User: The target is a polymerase nucleotidyl transferase domain-containing protein from Desulfuromonadales: MKSDEFFKTINNHRSELYRLGVSRIGLFGSAVRNEARSDSDLDFLVEFRPGEKNYDHFFDLAELLESLFGQVDLLTVESVSPVLRKRIFEDARFETIGVGRDAACYFSICRN

The starting minibinder is: QSESEKYRRANRLLSYFRDFIESGDPLRDADGREVSVTLGLQYLLVLAEDFERSGDREMAEVVREIRREVIRKANQ

A model of the two together, with the target as the first chain:
Amino acid sequence: MKSDEFFKTINNHRSELYRLGVSRIGLFGSAVRNEARSDSDLDFLVEFRPGEKNYDHFFDLAELLESLFGQVDLLTVESVSPVLRKRIFEDARFETIGVGRDAACYFSICRN
Amino acid sequence: QSESEKYRRANRLLSYFRDFIESGDPLRDADGREVSVTLGLQYLLVLAEDFERSGDREMAEVVREIRREVIRKANQ
């Protein structure tokens, strides 16, 4: 399954991801994963909107991802050590959830 | 989600994690599903932060100690 198909599936669940407090969700490659561990198939990073990070949201998100993709690893972006953060974020592909068309077309003044 | 449900889920999670530490049984989430060490450590990290935020520092420290033990066991 290619990463575009994974993000298509993610986009089919945007409402639930938003309800779980997700601001951004990312997927990153196995090369960075091999530096940490190699016993999981998919590695996800999550950034929660301010005030939305809690155990229940993290647990329910991990359950949702597992139901969609099977066994996964899920890390919060702020839990990644600064040393690894640059490499992971350079390889990661993120989807923004918290600024859906309805919630916040923040932009009428888009910066780019 | 009620406070008693939060503690119940936490207790189930911690029980499975103690089983991993003591016997090498697989790590499991609160629903009994097997999870990787990476995901399990994230569960404990977020759970400890949650207990700290709600003022239960004793439980936060219990969770942090279990997290340290899981790391130690996984590095054997």

Where do they meet?

Advisor: The structures and all effects on binding are computed predictions, not measurements. The binder's second helix lies across the target's helical Y55, F58 and F59 and strand residues D73 to L75. Its first helix reaches target Y55 and D56, and its connecting loop passes target E63 and E66.

User: What happens with R9W, L39H and D50E?

Advisor: Predicted binding is far weaker, with no reliable pose. W9 cannot keep R9's salt bridge to target D56, H39 puts a polar ring where leucine meets target F58 and L74, and E50 lengthens a side chain fitted against target N54 and Y55. Any could be responsible.

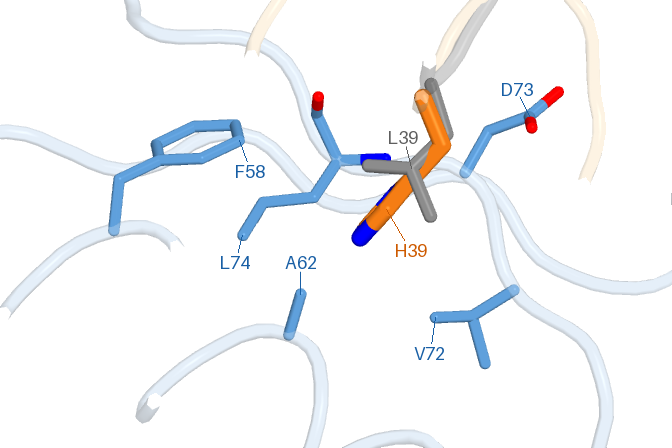
L39H is shown near target F58, V72 and L74, with the old side chain gray, the new orange and the target blue. The close-ups each come from a single predicted structure, whose polar contacts are dashed; the discussion ignores those that don't recur across predictions.

User: And Q42L with V46D?

Advisor: The pair ranks far worse, and its placement is uncertain. Leucine cannot make Q42's hydrogen bonds to target S79 and the T76 backbone. V46D brings charge to a spot against target Y55 and F58, probably a costly place to shed water.

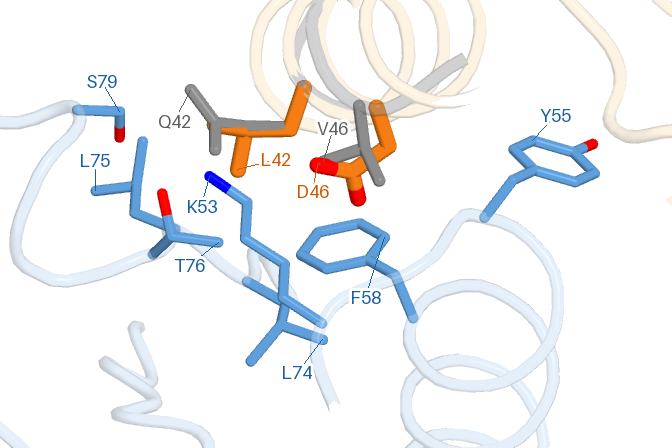
Q42L and V46D are shown with target Y55, F58, T76 and S79.

User: How about S36D and Y43W?

Advisor: They bring a large predicted loss and no dependable pose. S36 hydrogen-bonds to target D73, which an aspartate might repel. Tryptophan may be too bulky for Y43's place among target Y55, F58, F59 and A62.

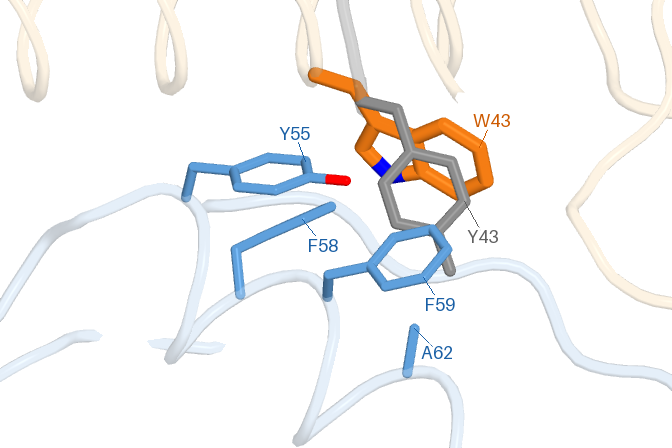
Y43W appears among target Y55, F58, F59 and A62.

User: What do Y7R, Q42N and Y43H do?

Advisor: This design ranks far better and becomes the running best. The shorter N42 trades glutamine's contacts for a hydrogen bond to the target's L74 backbone. H43 leaves target A62 but keeps the aromatic packing and adds a hydrogen bond to Y55. Position 7 has no lasting contact either way. The new bonds may explain the gain, though no change is isolated.

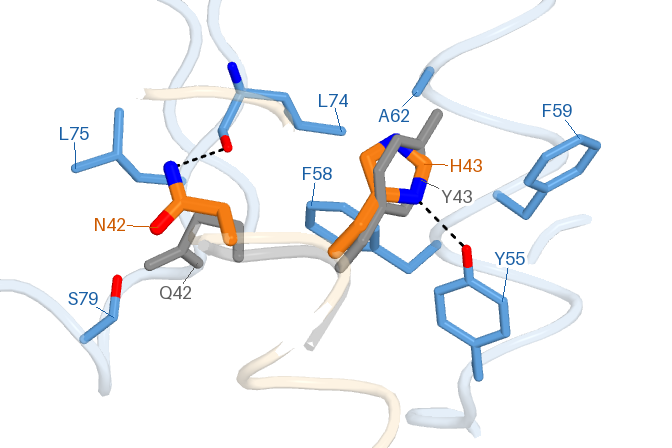
Y43H and Q42N are shown with target Y55, F58, F59 and L74.

User: From there, R9D and L13K?

Advisor: They are predicted to bind worse. K13 still lies against target Y55 and also reaches F59, but D9 gives up the salt bridge to target D56, the likelier cost.

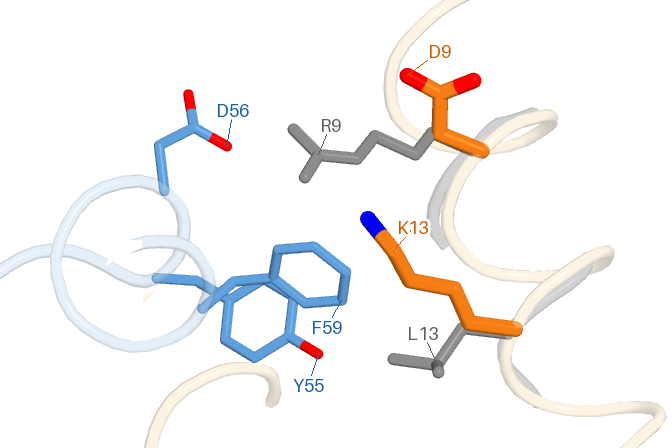
L13K and R9D appear beside target Y55, D56 and F59.

User: What about L13Y, N42S and L47Y?

Advisor: The variant underperforms badly in silico, without a trustworthy pose. Both leucines rest on target Y55, where tyrosines could crowd, and serine may be too short for N42's bond to the target's L74 backbone.

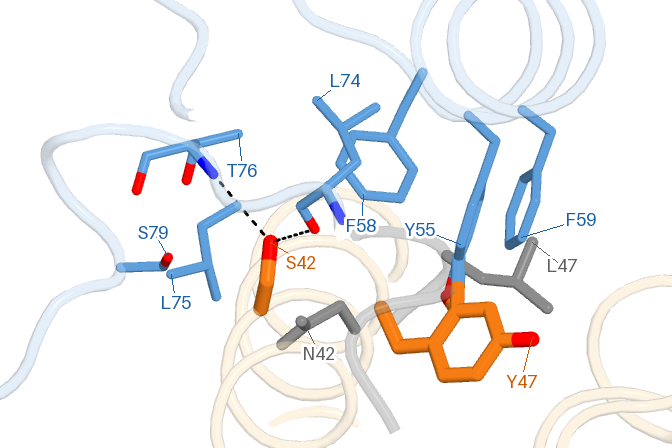
N42S and L47Y are drawn with target Y55, F58 and L74.

User: And D25V, T38S and R53E?

Advisor: A predicted gain makes this the running best. Where T38 only presses against target D73, S38 hydrogen-bonds to it, while binder S36 loses that bond. E53 drops the arginine's bond to the target's K53 backbone, and position 25 stays without steady contact. Binder residues 29 to 31 settle against target F59, so the credit is hard to assign.

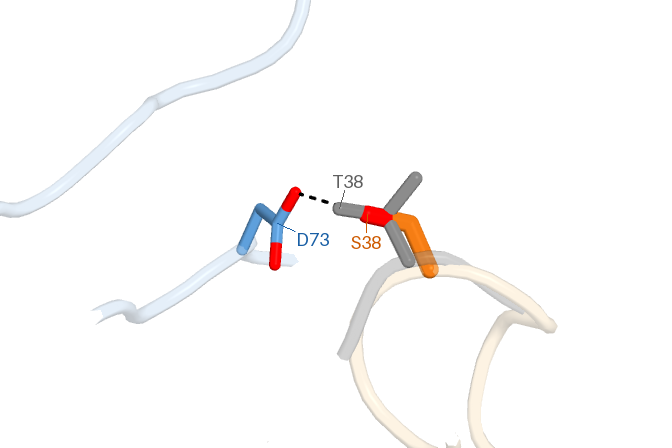
T38S is shown beside target D73.

User: What comes of D29N and V35I?

Advisor: Predicted binding is about the same, so neither is kept. N29 stays on target F59, removes a negative charge near E66 and hydrogen-bonds to E63, while I35 just grazes target E66. The contacts don't explain why nothing is gained.

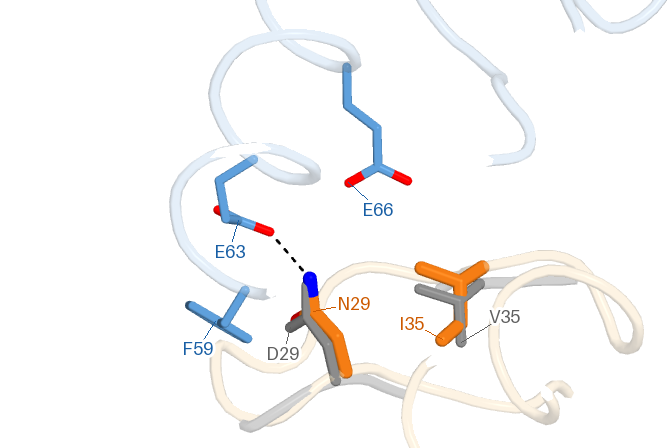
D29N and V35I appear with target F59, E63 and E66.

User: How do D29V, L45T and D50W fare?

Advisor: They rank far worse. V29 still meets target F59, and position 45 only brushes S79 either way. W50 keeps contact with target N54 but loses aspartate's packing on Y55 and hydrogen bond to its backbone, making it the main suspect.

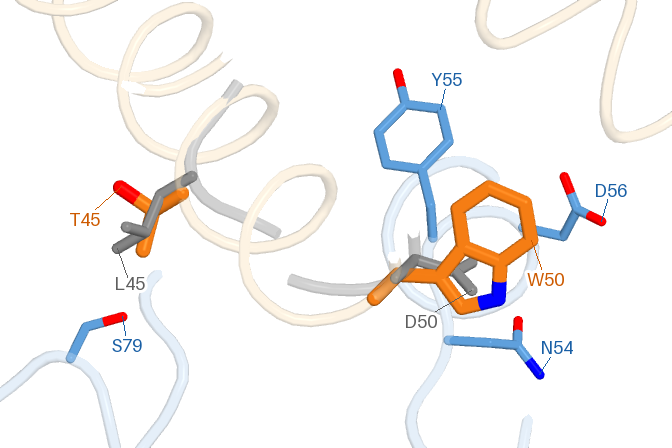
D50W and L45T are shown with target N54, Y55 and S79.

User: And S2R, K6L and N11A?

Advisor: Predicted binding is much weaker, and the binder shifts. Position 2 skims target D56 before and after, and position 11 has no steady contact. L6 lies on target Y55, whereas K6 grazes D56, so losing positive charge near that acid may matter.

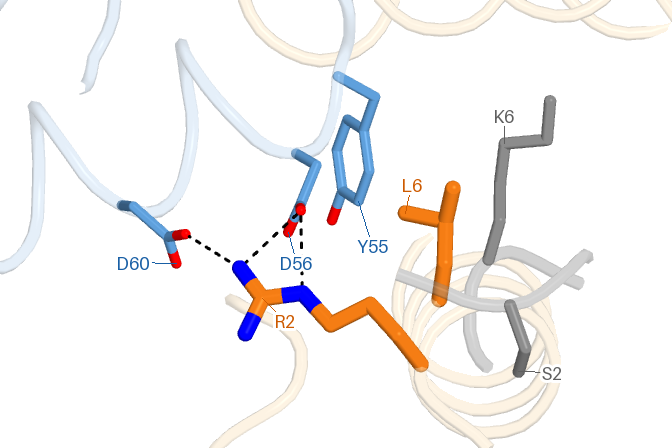
S2R and K6L are drawn near target Y55, D56 and D60.

User: What about S2R with A30S and E52Q?

Advisor: The ranking is essentially unchanged, and the running best stays. R2 again skims target D56, S30 loosens alanine's contact with F59, and position 52 remains off the interface. S2R seems tolerated, which points to K6L or N11A in the previous trial.

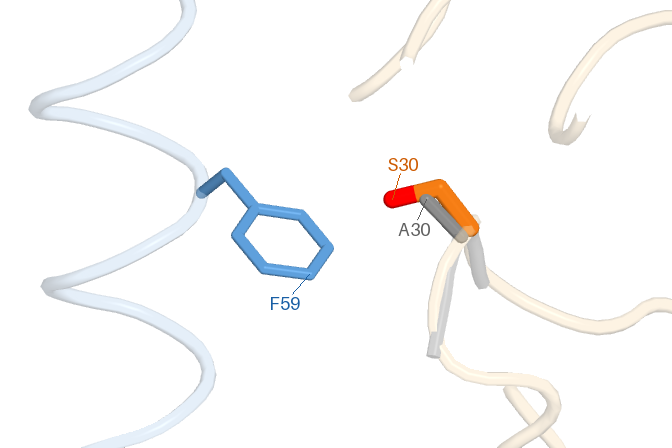
A30S is shown beside target F59.

User: What do D31S, N42D and L45Q do?

Advisor: The predicted loss is large. S31 eases away from target F59 and E63, and Q45, like leucine, hardly reaches S79. D42 meets target F58 but loses N42's hydrogen bonds to D73 and the L74 backbone. Aspartate lacks the amide's donor group and may repel D73.

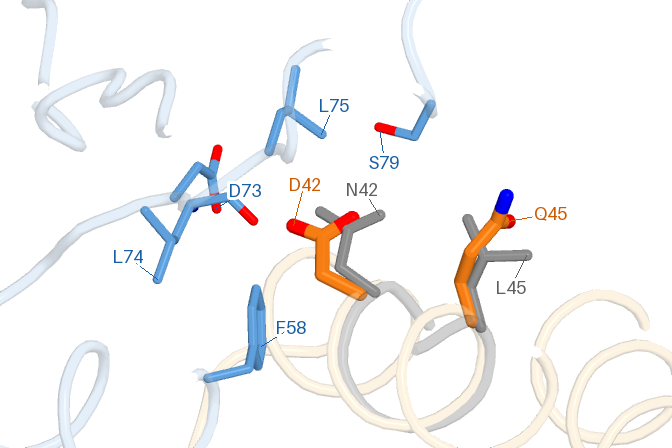
N42D and L45Q appear with target F58, D73, L74 and S79.

User: And R9E, S38D and E49K?

Advisor: The design is predicted to bind far worse, with no credible pose. In the running best, R9 pairs with target D56 and D60, S38 bonds to D73, and E49 pairs with K53. Each change would put like charges together.

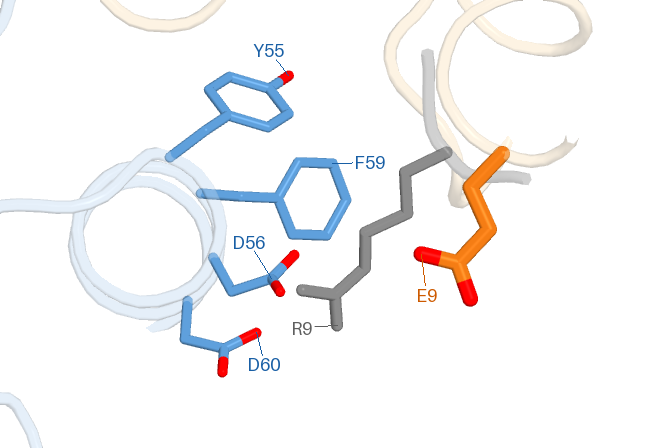
R9E is drawn near target D56, F59 and D60.

User: How about R9I and L45I?

Advisor: They underperform by a wide margin in silico, and the pose moves. I9 only grazes target D102, without arginine's salt bridges or F59 contact, and I45 loses a faint touch on target S79. The missing salt bridges seem the likelier cause.

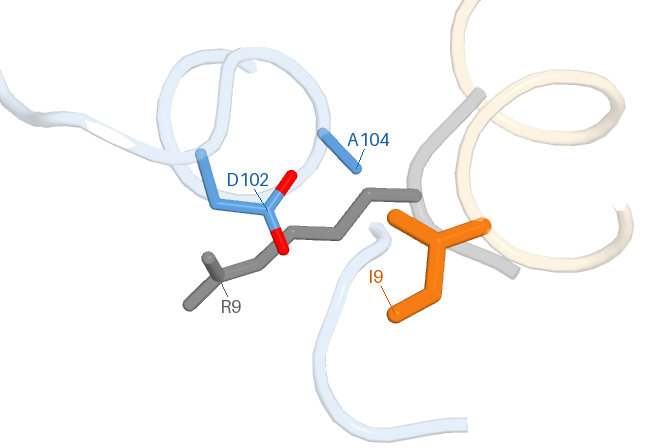
R9I is shown with target D102 and A104.

User: What happens with D29N and D31S together?

Advisor: Predicted binding is stronger, and this becomes the running best. Both aspartates sit on target F59, close to acidic E66 and E63. Now N29 hydrogen-bonds to E66, S31 lightly touches E63, and the binder's A30 backbone bonds to E63. Neither change brings a gain in its earlier combination, so the loop may need both charges removed.

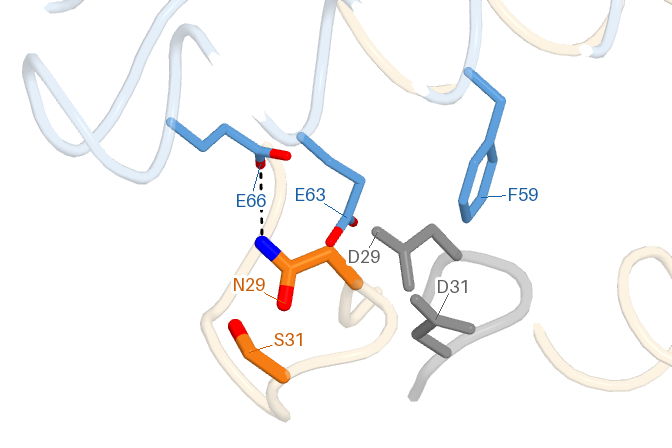
D29N and D31S appear with target F59, E63 and E66.

User: And E22R, N29D and H43Y?

Advisor: That ranks worse. D29 loses the bond to target E66 and returns negative charge near E63 and E66. Y43 regains target A62 but loses the hydrogen bond to Y55. Position 22 makes no steady contact, so either reversion, or both, probably accounts for it.

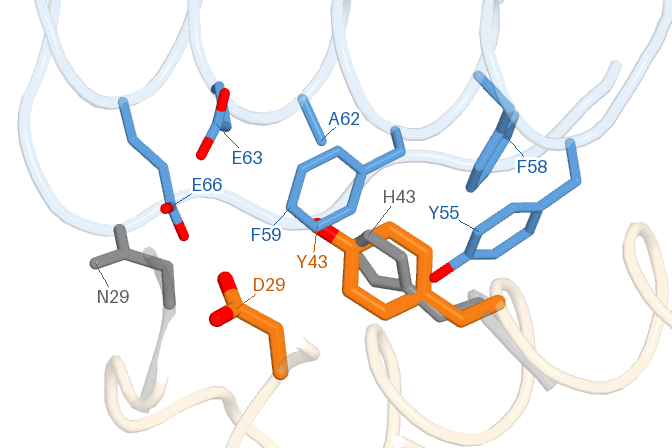
H43Y and N29D are shown with target Y55, A62, E63 and E66.

User: What about R33V, H43M and L47Q?

Advisor: Predicted binding is far weaker. V33 loses arginine's contact with target G70, while Q47 stays against Y55 with a more polar side chain. M43 keeps target F58 and F59 but neither packs against nor bonds to Y55. The loop's bonds also rearrange, so the causes cannot be separated.

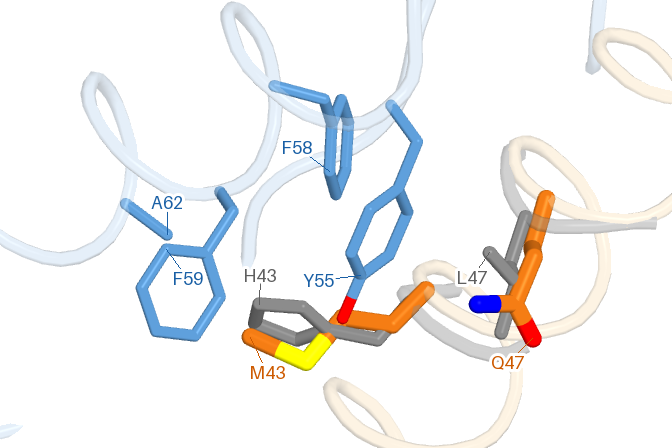
H43M and L47Q are drawn with target Y55, F58 and F59.

User: And H43V with D50H?

Advisor: They give a large predicted loss and no reliable pose. Valine lacks histidine's ring and its ability to bond to target Y55, and H50 may not reproduce aspartate's bond to that residue's backbone.

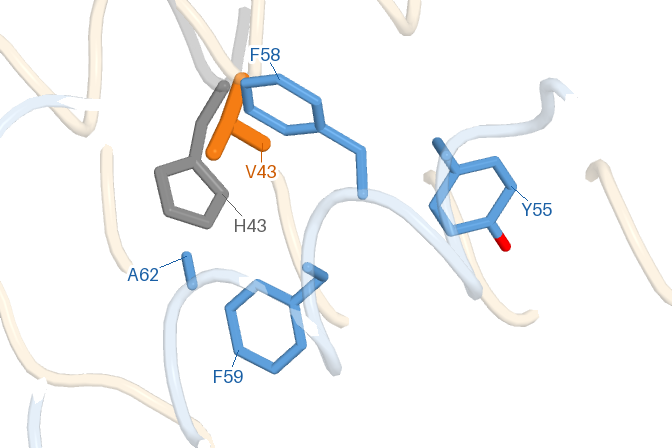
H43V appears among target Y55, F58, F59 and A62.

User: Which design is best overall?

Advisor: The one carrying Y7R, D25V, D29N, D31S, T38S, Q42N, Y43H and R53E ranks far better than the start, with a confidently predicted interface: QSESEKRRRANRLLSYFRDFIESGVPLRNASGREVSVSLGLNHLLVLAEDFEESGDREMAEVVREIRREVIRKANQ

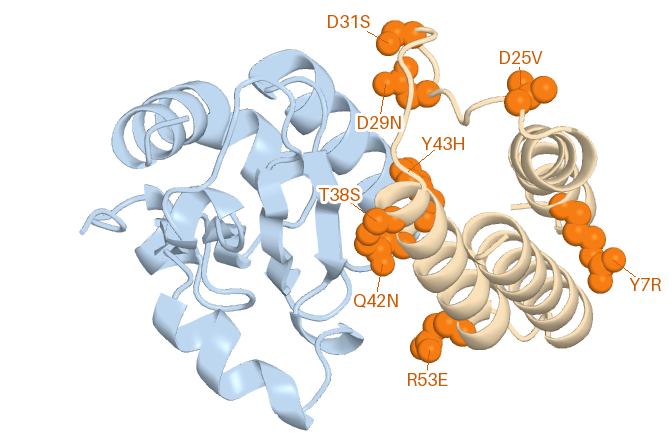
The final complex shows the target in pale blue, the binder in pale orange and the changed side chains as orange spheres.

User: What does this target want from a binder?

Advisor: The predictions favor nonpolar packing ringed by well-matched polar groups. Against target Y55, F58 and F59, they favor histidine at binder position 43, which both packs and hydrogen-bonds, supported by L13, V46 and L47, with D50 bonding to the Y55 backbone. Along the target's strand, they favor S38 and N42 as neutral hydrogen-bonding groups, with L39 against V72 and L74. Binder R9 complements target D56, binder E49 complements target K53, and neutral polar residues at 29 and 31 suit target E63 and E66.

They disfavor losing R9, placing acids near target D56, E63, E66 or D73, and crowding or introducing charge into the packing around Y55. Because every trial combines changes, these preferences for single positions remain inferences.